Mutating a minibinder against a PadR family regulator

The surface that the binder covered was a helical patch bearing tyrosines, threonines, a proline and an alanine, bordered by an arginine-rich loop. It belonged to a PadR family transcriptional regulator from Acidobacteriaceae, and the 93-residue minibinder lay against it with two helices. All structures and outcomes here were computed, so they are predictions of binding rather than measurements.

Target sequence: MANSHRFDDDLLEKLPLPTASFFVLFALAEEEKHGYRIMQDIRELSEGTFTMGPATLYTTIKKLTDQGLISETLTTIEDRRRTYVLTSTGKRLLGAEFQRQQAVLNLARSRKLLKIGDQK

Starting binder: GKKKKKVDKEEMKEFEDDFYELEDEFIELVKESDDDDEEFDEEGDEIAEEVFDEFYDGYDNEGGDAEEFEEIFKEFKKLLDKLKELKEEKKKQ

In silico complex, binder last:
């Protein structure tokens, strides 16, 4: 139990996630994917406000792999594409980032700021 | 005129294997670059995004033909040569 609190504190030190890191982890949240599928899903998940080309994607994947947040899996001999999956640490960090974003939005909502951009 | 002749499953598997080999080379070039090399990433993204889109659109739809795939491979090899040039120029600096 004490170790889970230290891991949570260590995860919080990595927040906020850079946008590229966040969307790559988000794209891998439900299933493992190869790189092209990650890029397509990022465009959809961000509703077109964030996109990532292949070089930027693989630079980001390398950083996340080095941090132990994702890993490359080998599929079968018949499918040689590189596939990526969240590690347990990556899942926990993504969850912490979701909670961080939700807390920010909750504050904005309580202060009646969600419509601050409306023209009236 | 120009009619689209879909590749069969055996031809598609060969194109897939060829593309994955080039993609692996691309990935290794990216891994060997500096993480903060914006010029390398920007150059790689401009050409590679189009190449990846064209290949994977044809693969998913089974609508590409051999001439289109061969053109995609030429563009990919040209991209790889350009990225190798950028990488070598950075090493000399």
């Amino acid at each position: 139990m004490a170790n889970s609190h230290r891991f949570d504190d260590d995860l919080l030190e990595k927040l906020p996630l850079p946008t590229a890191s966040f969307f790559v982890l988000f794209a891998l949240a439900e299933e493992e994917k190869h790189g092209y599928r990650i890029m397509q899903d990022i465009r959809e998940l961000s509703e077109g406000t964030f996109t990532m080309g292949p070089a930027t994607l693989y630079t980001t994947i390398k950083k996340l792999t080095d941090q132990g947040l994702i890993s490359e899996t080998l599929t079968t001999i018949e499918d040689r594409r590189r596939t990526y999956v969240l590690t347990s640490t990556g899942k926990r960090l993504l969850g912490a980032e979701f909670q961080r974003q939700q807390a920010v939005l909750n504050l904005a909502r309580s202060r009646k700021l969600l419509k601050i951009g409306d023209q009236k | 005129g120009k009619k689209k002749k879909k590749v069969d499953k055996e031809e598609m598997k060969e194109f897939e294997d060829d593309f994955y080999e080039l993609e692996d080379e691309f990935i290794e070039l990216v891994k060997e670059s500096d993480d903060d090399d914006e010029e390398f990433d920007e150059e790689g993204d401009e050409i590679a995004e189009e190449v990846f889109d064209e290949f994977y659109d044809g693969y998913d739809n089974e609508g590409g033909d051999a001439e289109e795939f061969e053109e995609i491979f030429k563009e990919f090899k040209k991209l790889l040569d350009k990225l190798k040039e950028l990488k070598e120029e950075k090493k000399k600096q």

Every mutation was made in the binder, and each design was built on, and compared with, the best design so far.

The first design, p.Glu23Tyr, replaced a glutamate in the first helix that hydrogen bonded to the target's Tyr58. It was predicted to be strongly deleterious. No reliable complex emerged, perhaps because a bulky ring could not reproduce the carboxylate's hydrogen bond in the space available.

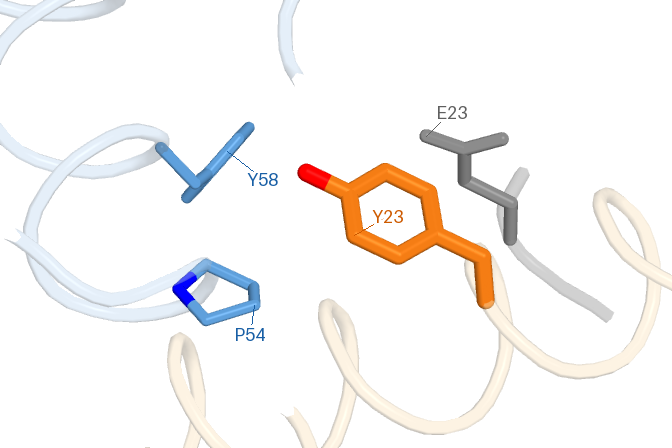
p.Glu23Tyr near the target's Pro54 and Tyr58, with the old side chain gray, the new one orange and target residues blue. Each close-up shows one of several predicted models, with close polar atoms joined by dashes; the text counts only contacts that most of the models share.

In p.Lys31Glu, the original lysine rested against the target's Lys62 and sat near the like charge of its Arg82. The reversal was predicted to be neutral and was not kept. Glutamate still touched Lys62, but the binder's Glu28 lost its salt bridge to Arg82, which may have offset any relief from repulsion.

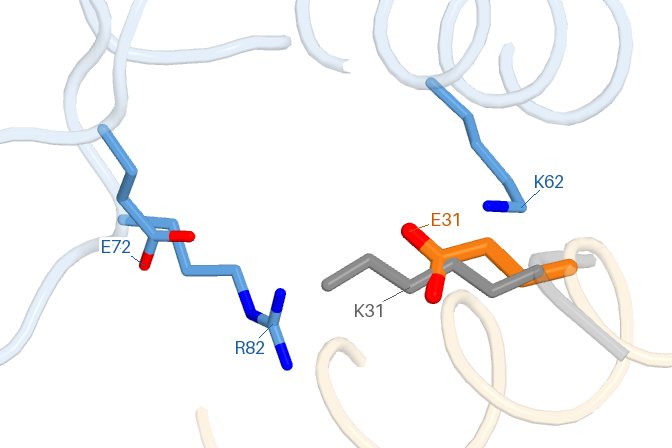
p.Lys31Glu with the target's Lys62, Glu72 and Arg82.

Next came p.Val30Phe + p.Asp45Phe. Val30, in the first helix, lay against the target's Ala55, Tyr58 and Thr59. Asp45, in the second, touched the target's Gly53 and Ala55 and hydrogen bonded to the Ala55 and Thr56 backbone and the Thr56 side chain. A large predicted loss followed, with no dependable binding mode. Phenylalanine cannot make those hydrogen bonds, and either ring may have crowded the interface.

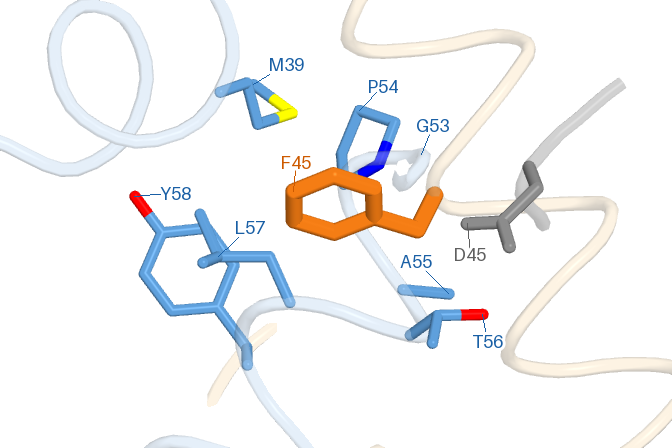
p.Asp45Phe, laid onto the earlier design's pose, beside the target's Gly53, Pro54, Ala55 and Thr56.

The mutation p.Phe52Trp enlarged a second-helix ring that contacted the target's Tyr36 and Pro54. It was expected to leave affinity essentially unchanged, so phenylalanine stayed. Tryptophan kept those contacts and reached the target's Met39, suggesting spare room but little reward for filling it.

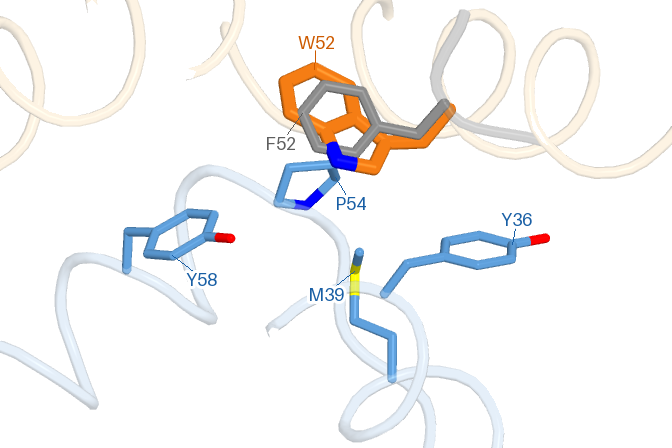
p.Phe52Trp among the target's Tyr36, Met39, Pro54 and Tyr58.

The design p.Ile27Tyr + p.Asp53Trp changed an isoleucine nestled against the target's Tyr58 and Arg82, and an aspartate hydrogen bonded to its Tyr36. The pair was expected to reduce affinity sharply. The binder could not be placed with confidence. Added bulk was a plausible cause, although the two effects could not be separated.

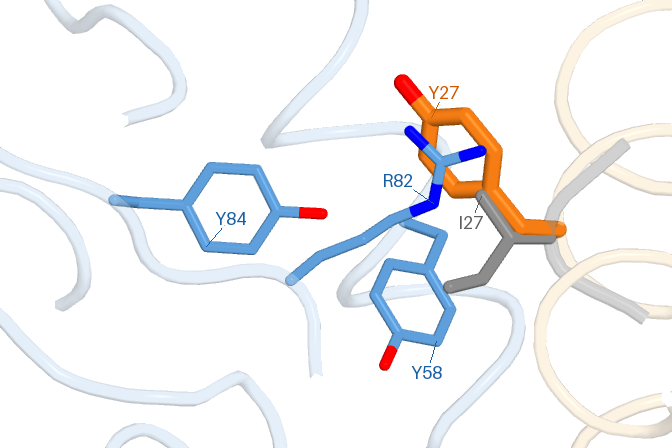
p.Ile27Tyr with the target's Tyr58, Arg82 and Tyr84.

With p.Val30Ile + p.Asp45Trp, the valine against the target's Ala55, Tyr58 and Thr59 grew slightly, while the aspartate bonded to its Ala55 and Thr56 became aromatic. This was predicted to be highly deleterious, and the pose was again uncertain. Both designs that removed Asp45 fared badly, consistent with a need for its hydrogen bonds, but both also altered Val30.

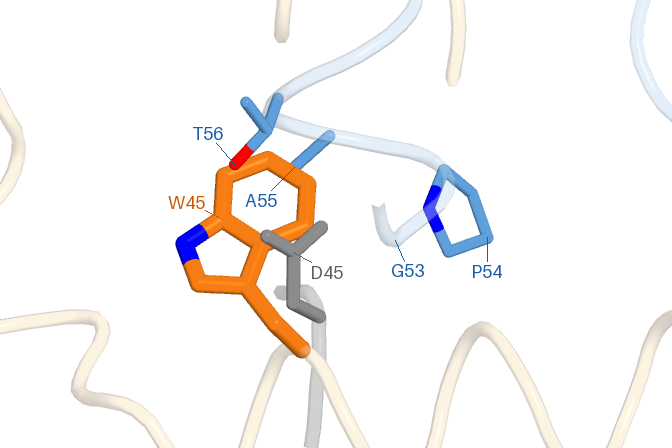
p.Asp45Trp, laid onto the earlier design's pose, beside the target's Gly53, Pro54, Ala55 and Thr56.

In p.Glu28Tyr + p.Phe52His, the glutamate had formed a salt bridge with the target's Arg82, and the phenylalanine had leaned on its Tyr36 and Pro54. The result was a large predicted loss. Tyr28 found no lasting contact, whereas His52 kept the old partners and the binder's Asp17 gained a salt bridge to the target's Arg80. The missing Arg82 bridge, the smaller and more polar ring at position 52, or both may have been responsible.

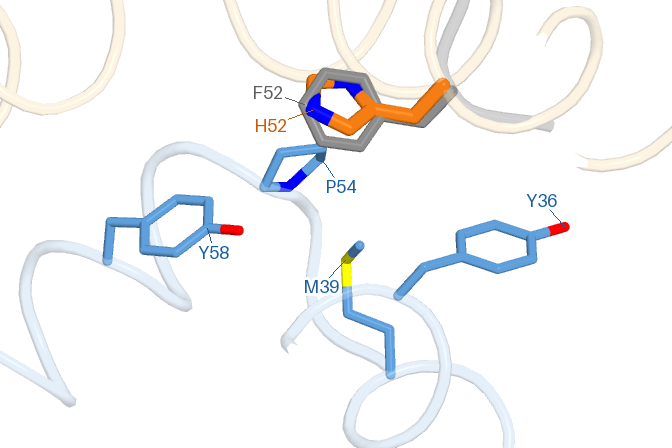
p.Phe52His among the target's Tyr36, Met39, Pro54 and Tyr58.

Two acids of the first helix changed in p.Glu23Trp + p.Glu28Asp, the former hydrogen bonded to the target's Tyr58 and the latter paired with its Arg82. These mutations were expected to hurt badly. No trustworthy pose remained. Tryptophan may have repeated the trouble seen with tyrosine at position 23, while the cost of shortening Glu28 stayed unknown.

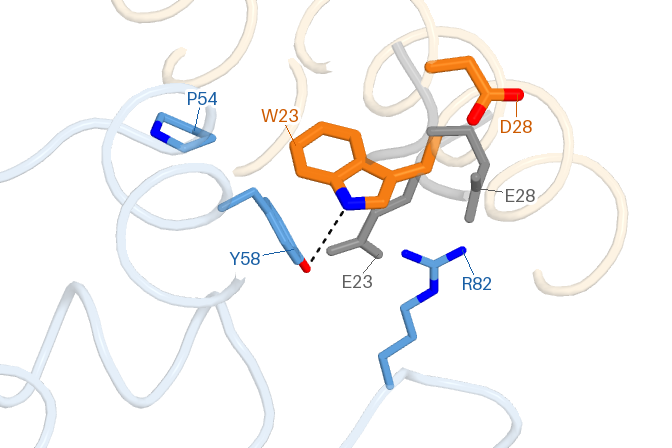
p.Glu23Trp + p.Glu28Asp with the target's Pro54, Tyr58 and Arg82.

The single mutation p.Phe26Ile replaced a first-helix ring lying across the target's Pro54, Ala55 and Tyr58. It was expected to reduce affinity greatly, and the model no longer settled on a complex. Hydrophobicity alone was apparently insufficient, as a shorter, branched side chain probably could not cover the same patch.

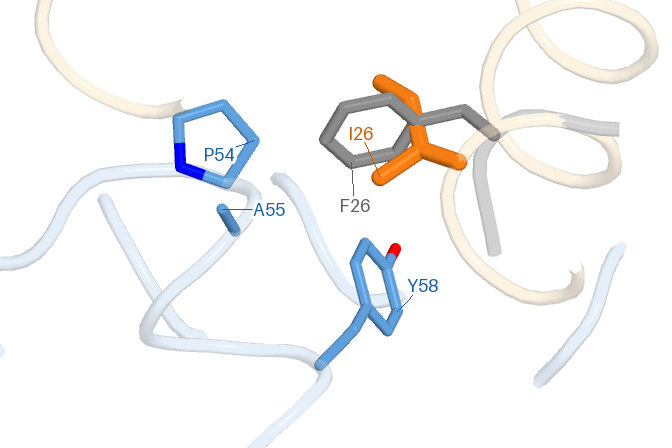
p.Phe26Ile facing the target's Pro54, Ala55 and Tyr58.

The design p.Glu23Phe + p.Asp53Asn altered the acids that hydrogen bonded to the target's Tyr58 and Tyr36, respectively. It brought a steep predicted loss and no credible pose. Every aromatic tried at position 23 had now accompanied such a loss, which pointed toward that position without excluding a contribution from Asn53.

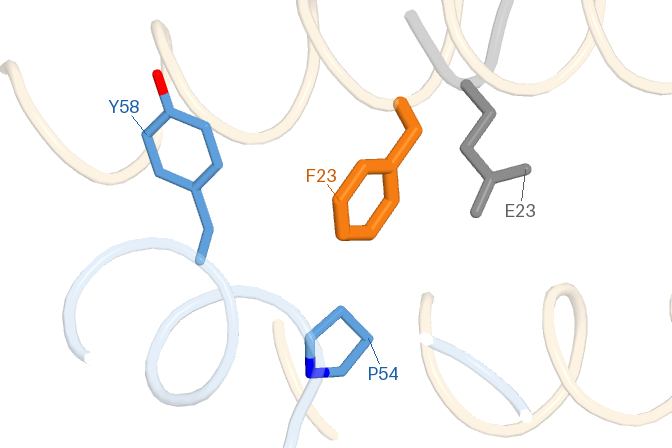
p.Glu23Phe near the target's Pro54 and Tyr58.

In the second helix, p.Glu49Leu + p.Tyr56Val exchanged a glutamate that only grazed the target's Arg43, Gly53 and Pro54, and a tyrosine resting on its Tyr36. The combination was predicted to be severely deleterious. The binder's placement became unreliable, possibly because valine gave up aromatic packing and favors helices poorly, though Leu49 could also have contributed.

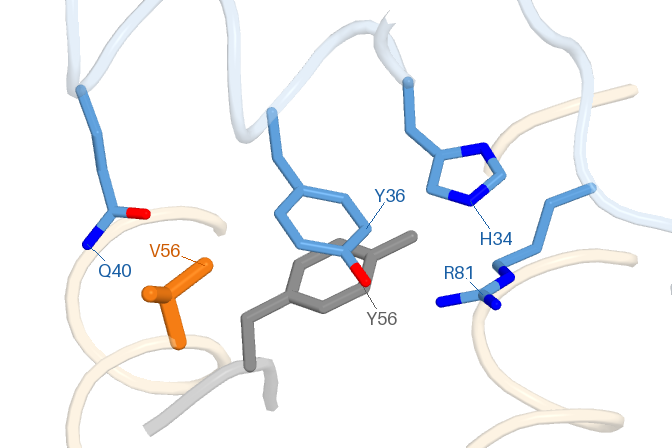
p.Tyr56Val with the target's His34, Tyr36, Gln40 and Arg81.

The design p.Glu21Asp + p.Asp41Phe shortened a first-helix glutamate with no stable target contact and replaced a second-helix aspartate that touched the target's Ala55 and hydrogen bonded to its Thr59. The outcome was a clear predicted gain, and this became the best design so far. Phe41 packed against Ala55 and Thr59, while Asp21 formed a salt bridge with the target's Arg80. That arginine also gained a backbone hydrogen bond with the binder's Asp17, packing with Tyr20 and a salt bridge with Asp24. Covering the methyl groups of alanine and threonine may have helped, as may securing the basic loop, but neither mutation was tested alone.

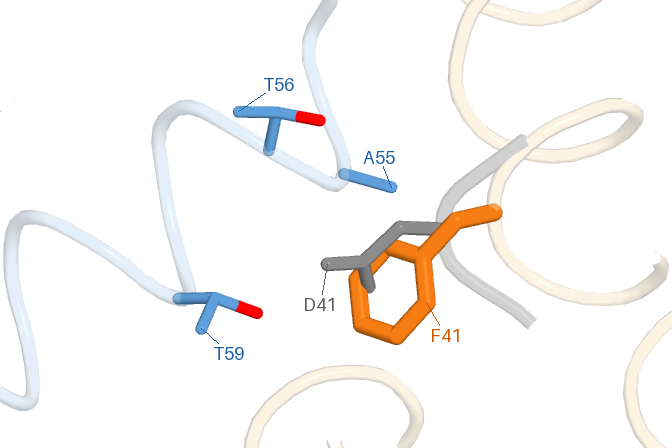
p.Asp41Phe against the target's Ala55, Thr56 and Thr59.

On that background, p.Asp35Pro changed the loop between the binder's helices. Asp35 had originally paired with the target's Lys62 but by now only brushed its Thr59. The mutation was predicted to be beneficial and was carried forward with the previous two. Proline made no persistent target contact, so the contacts did not explain the gain. It may have stiffened the loop in a suitable shape.

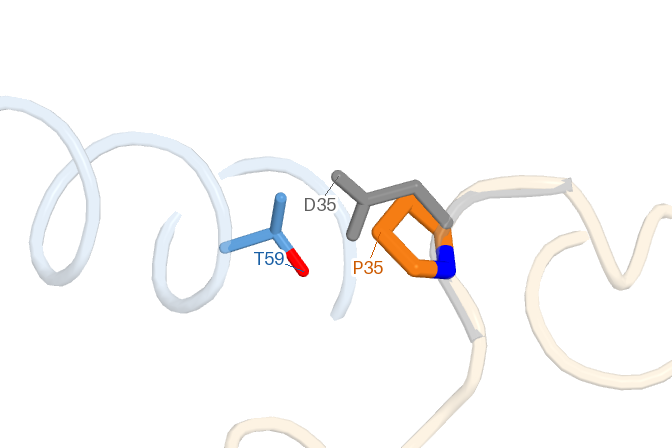
p.Asp35Pro near the target's Thr59.

The mutation p.Val7Pro fell in the loop near the binder's N-terminus, where valine had no steady hold on the target. It was expected neither to help nor to hurt and was set aside. Proline likewise stayed clear of the target, which probably explained the indifference.

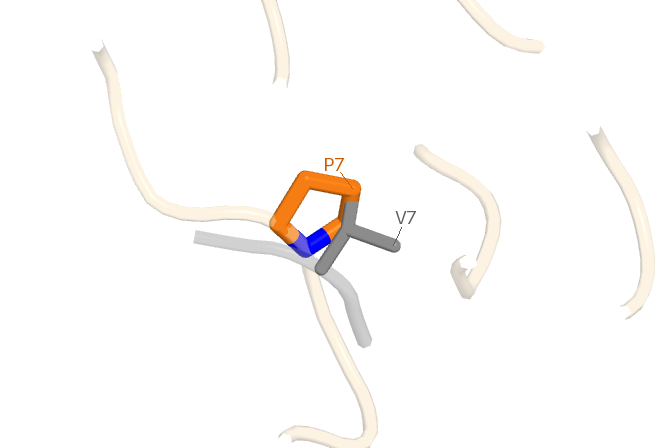
p.Val7Pro, with no target residue close enough to be drawn.

In p.Phe26Glu + p.Glu49Lys, the phenylalanine had covered the target's Pro54, Ala55 and Tyr58, and the glutamate had come to rest against Pro54. The design was expected to hurt considerably and yielded no convincing complex. Losing the ring and putting a charge on a largely nonpolar patch was a likely cause, in line with p.Phe26Ile, although the lysine's share was unresolved.

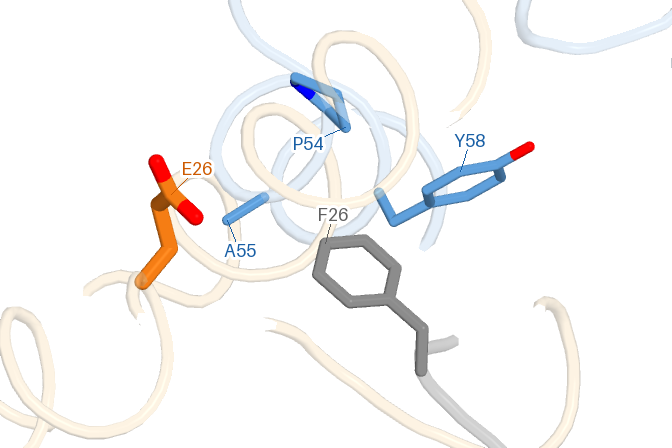
p.Phe26Glu, laid onto the earlier design's pose, facing the target's Pro54, Ala55 and Tyr58.

The mutation p.Glu42Ala trimmed a second-helix glutamate that had no regular partner on the target. Its predicted effect was neutral, and it was not retained. Alanine made no lasting contact either, suggesting that this side chain mattered little to the interface.

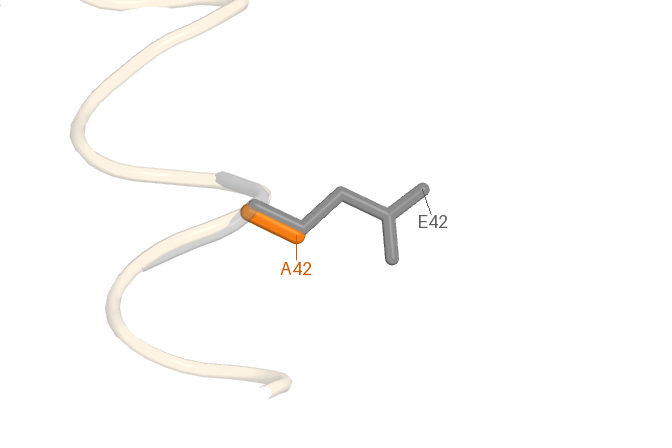
p.Glu42Ala, with no target residue near enough to be drawn.

Then p.Phe41Leu + p.Asp53Asn replaced the ring that now spanned the target's Ala55, Thr56 and Thr59, together with the aspartate that touched and hydrogen bonded to its Tyr36. This was expected to reduce affinity, though less drastically than the earlier losses. Leucine reached only Ala55, and asparagine scarcely met Tyr36. The binder also lost the packing of Phe26 on Tyr58 and of Phe52 on Tyr36, and Gly44 lost a backbone hydrogen bond to Ala55. Thinner coverage at position 41 may have loosened the fit, but the effect belonged to the pair.

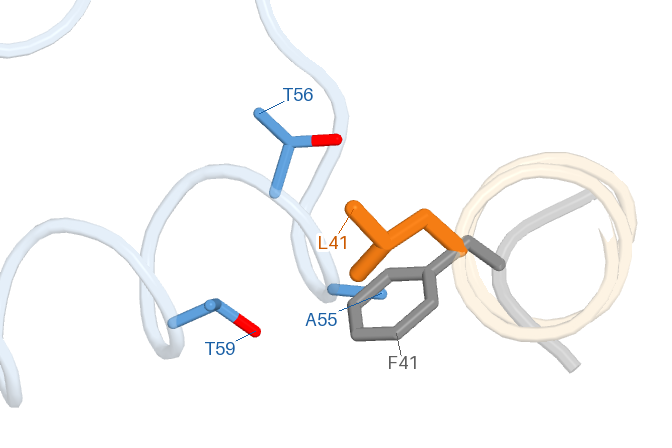
p.Phe41Leu against the target's Ala55, Thr56 and Thr59.

The mutation p.Asp53Phe changed that same partner of the target's Tyr36 on its own. It was predicted to be neutral and was not adopted. Phenylalanine made only glancing contact with Tyr36, and the binder's Gly44 again lost its bond to the target's Ala55. Both hydrogen bonds thus seemed dispensable here, hinting that the earlier losses involving position 53 owed more to the accompanying mutations.

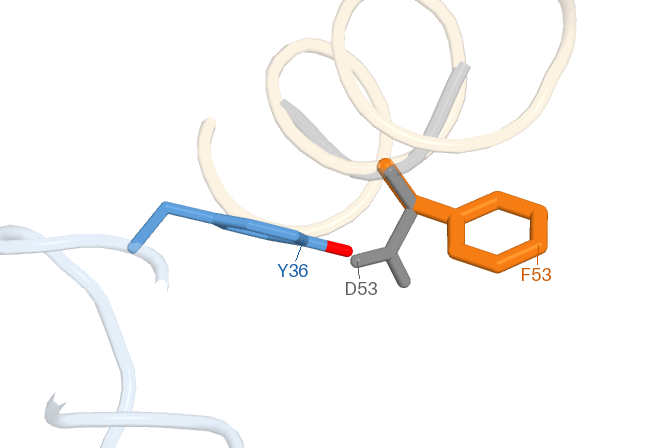
p.Asp53Phe beside the target's Tyr36.

The best design overall was p.Glu21Asp + p.Asp35Pro + p.Asp41Phe. It had a confidently modelled interface and a large predicted gain over the starting binder.

Final binder: GKKKKKVDKEEMKEFEDDFYDLEDEFIELVKESDPDDEEFFEEGDEIAEEVFDEFYDGYDNEGGDAEEFEEIFKEFKKLLDKLKELKEEKKKQ

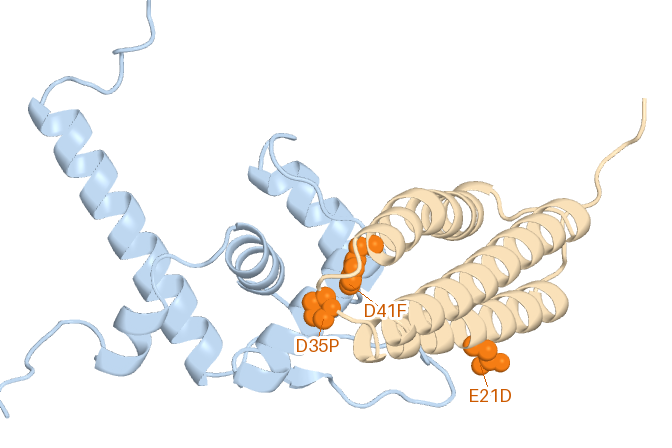
The final complex, with the target pale blue, the binder pale orange and the side chains that differ from the start as orange spheres.

For this target, the predictions favored nonpolar coverage of its Pro54, Ala55, Tyr58 and Thr59. That meant phenylalanine at binder position 26, the aliphatic Ile27 and Val30 alongside, and, on evidence from paired mutations, phenylalanine at 41. Near the target's Tyr36, the favored designs had phenylalanine or tryptophan at 52 and tyrosine at 56. They kept Glu23 and Asp45 as hydrogen bond acceptors for the target's Tyr58 and its Ala55 and Thr56, and met its Arg80 and Arg82 with acids at 17, 21, 24 and 28. Proline was favored at loop position 35, while 7, 31, 42 and 53 tolerated the single mutations tried. The predictions argued against aromatics at 23 and against giving up the ring at 26. Less certainly, because other mutations came with them, they disfavored bulky rings at 27, 30 and 45, tyrosine at 28, and smaller side chains at 41, 52 and 56.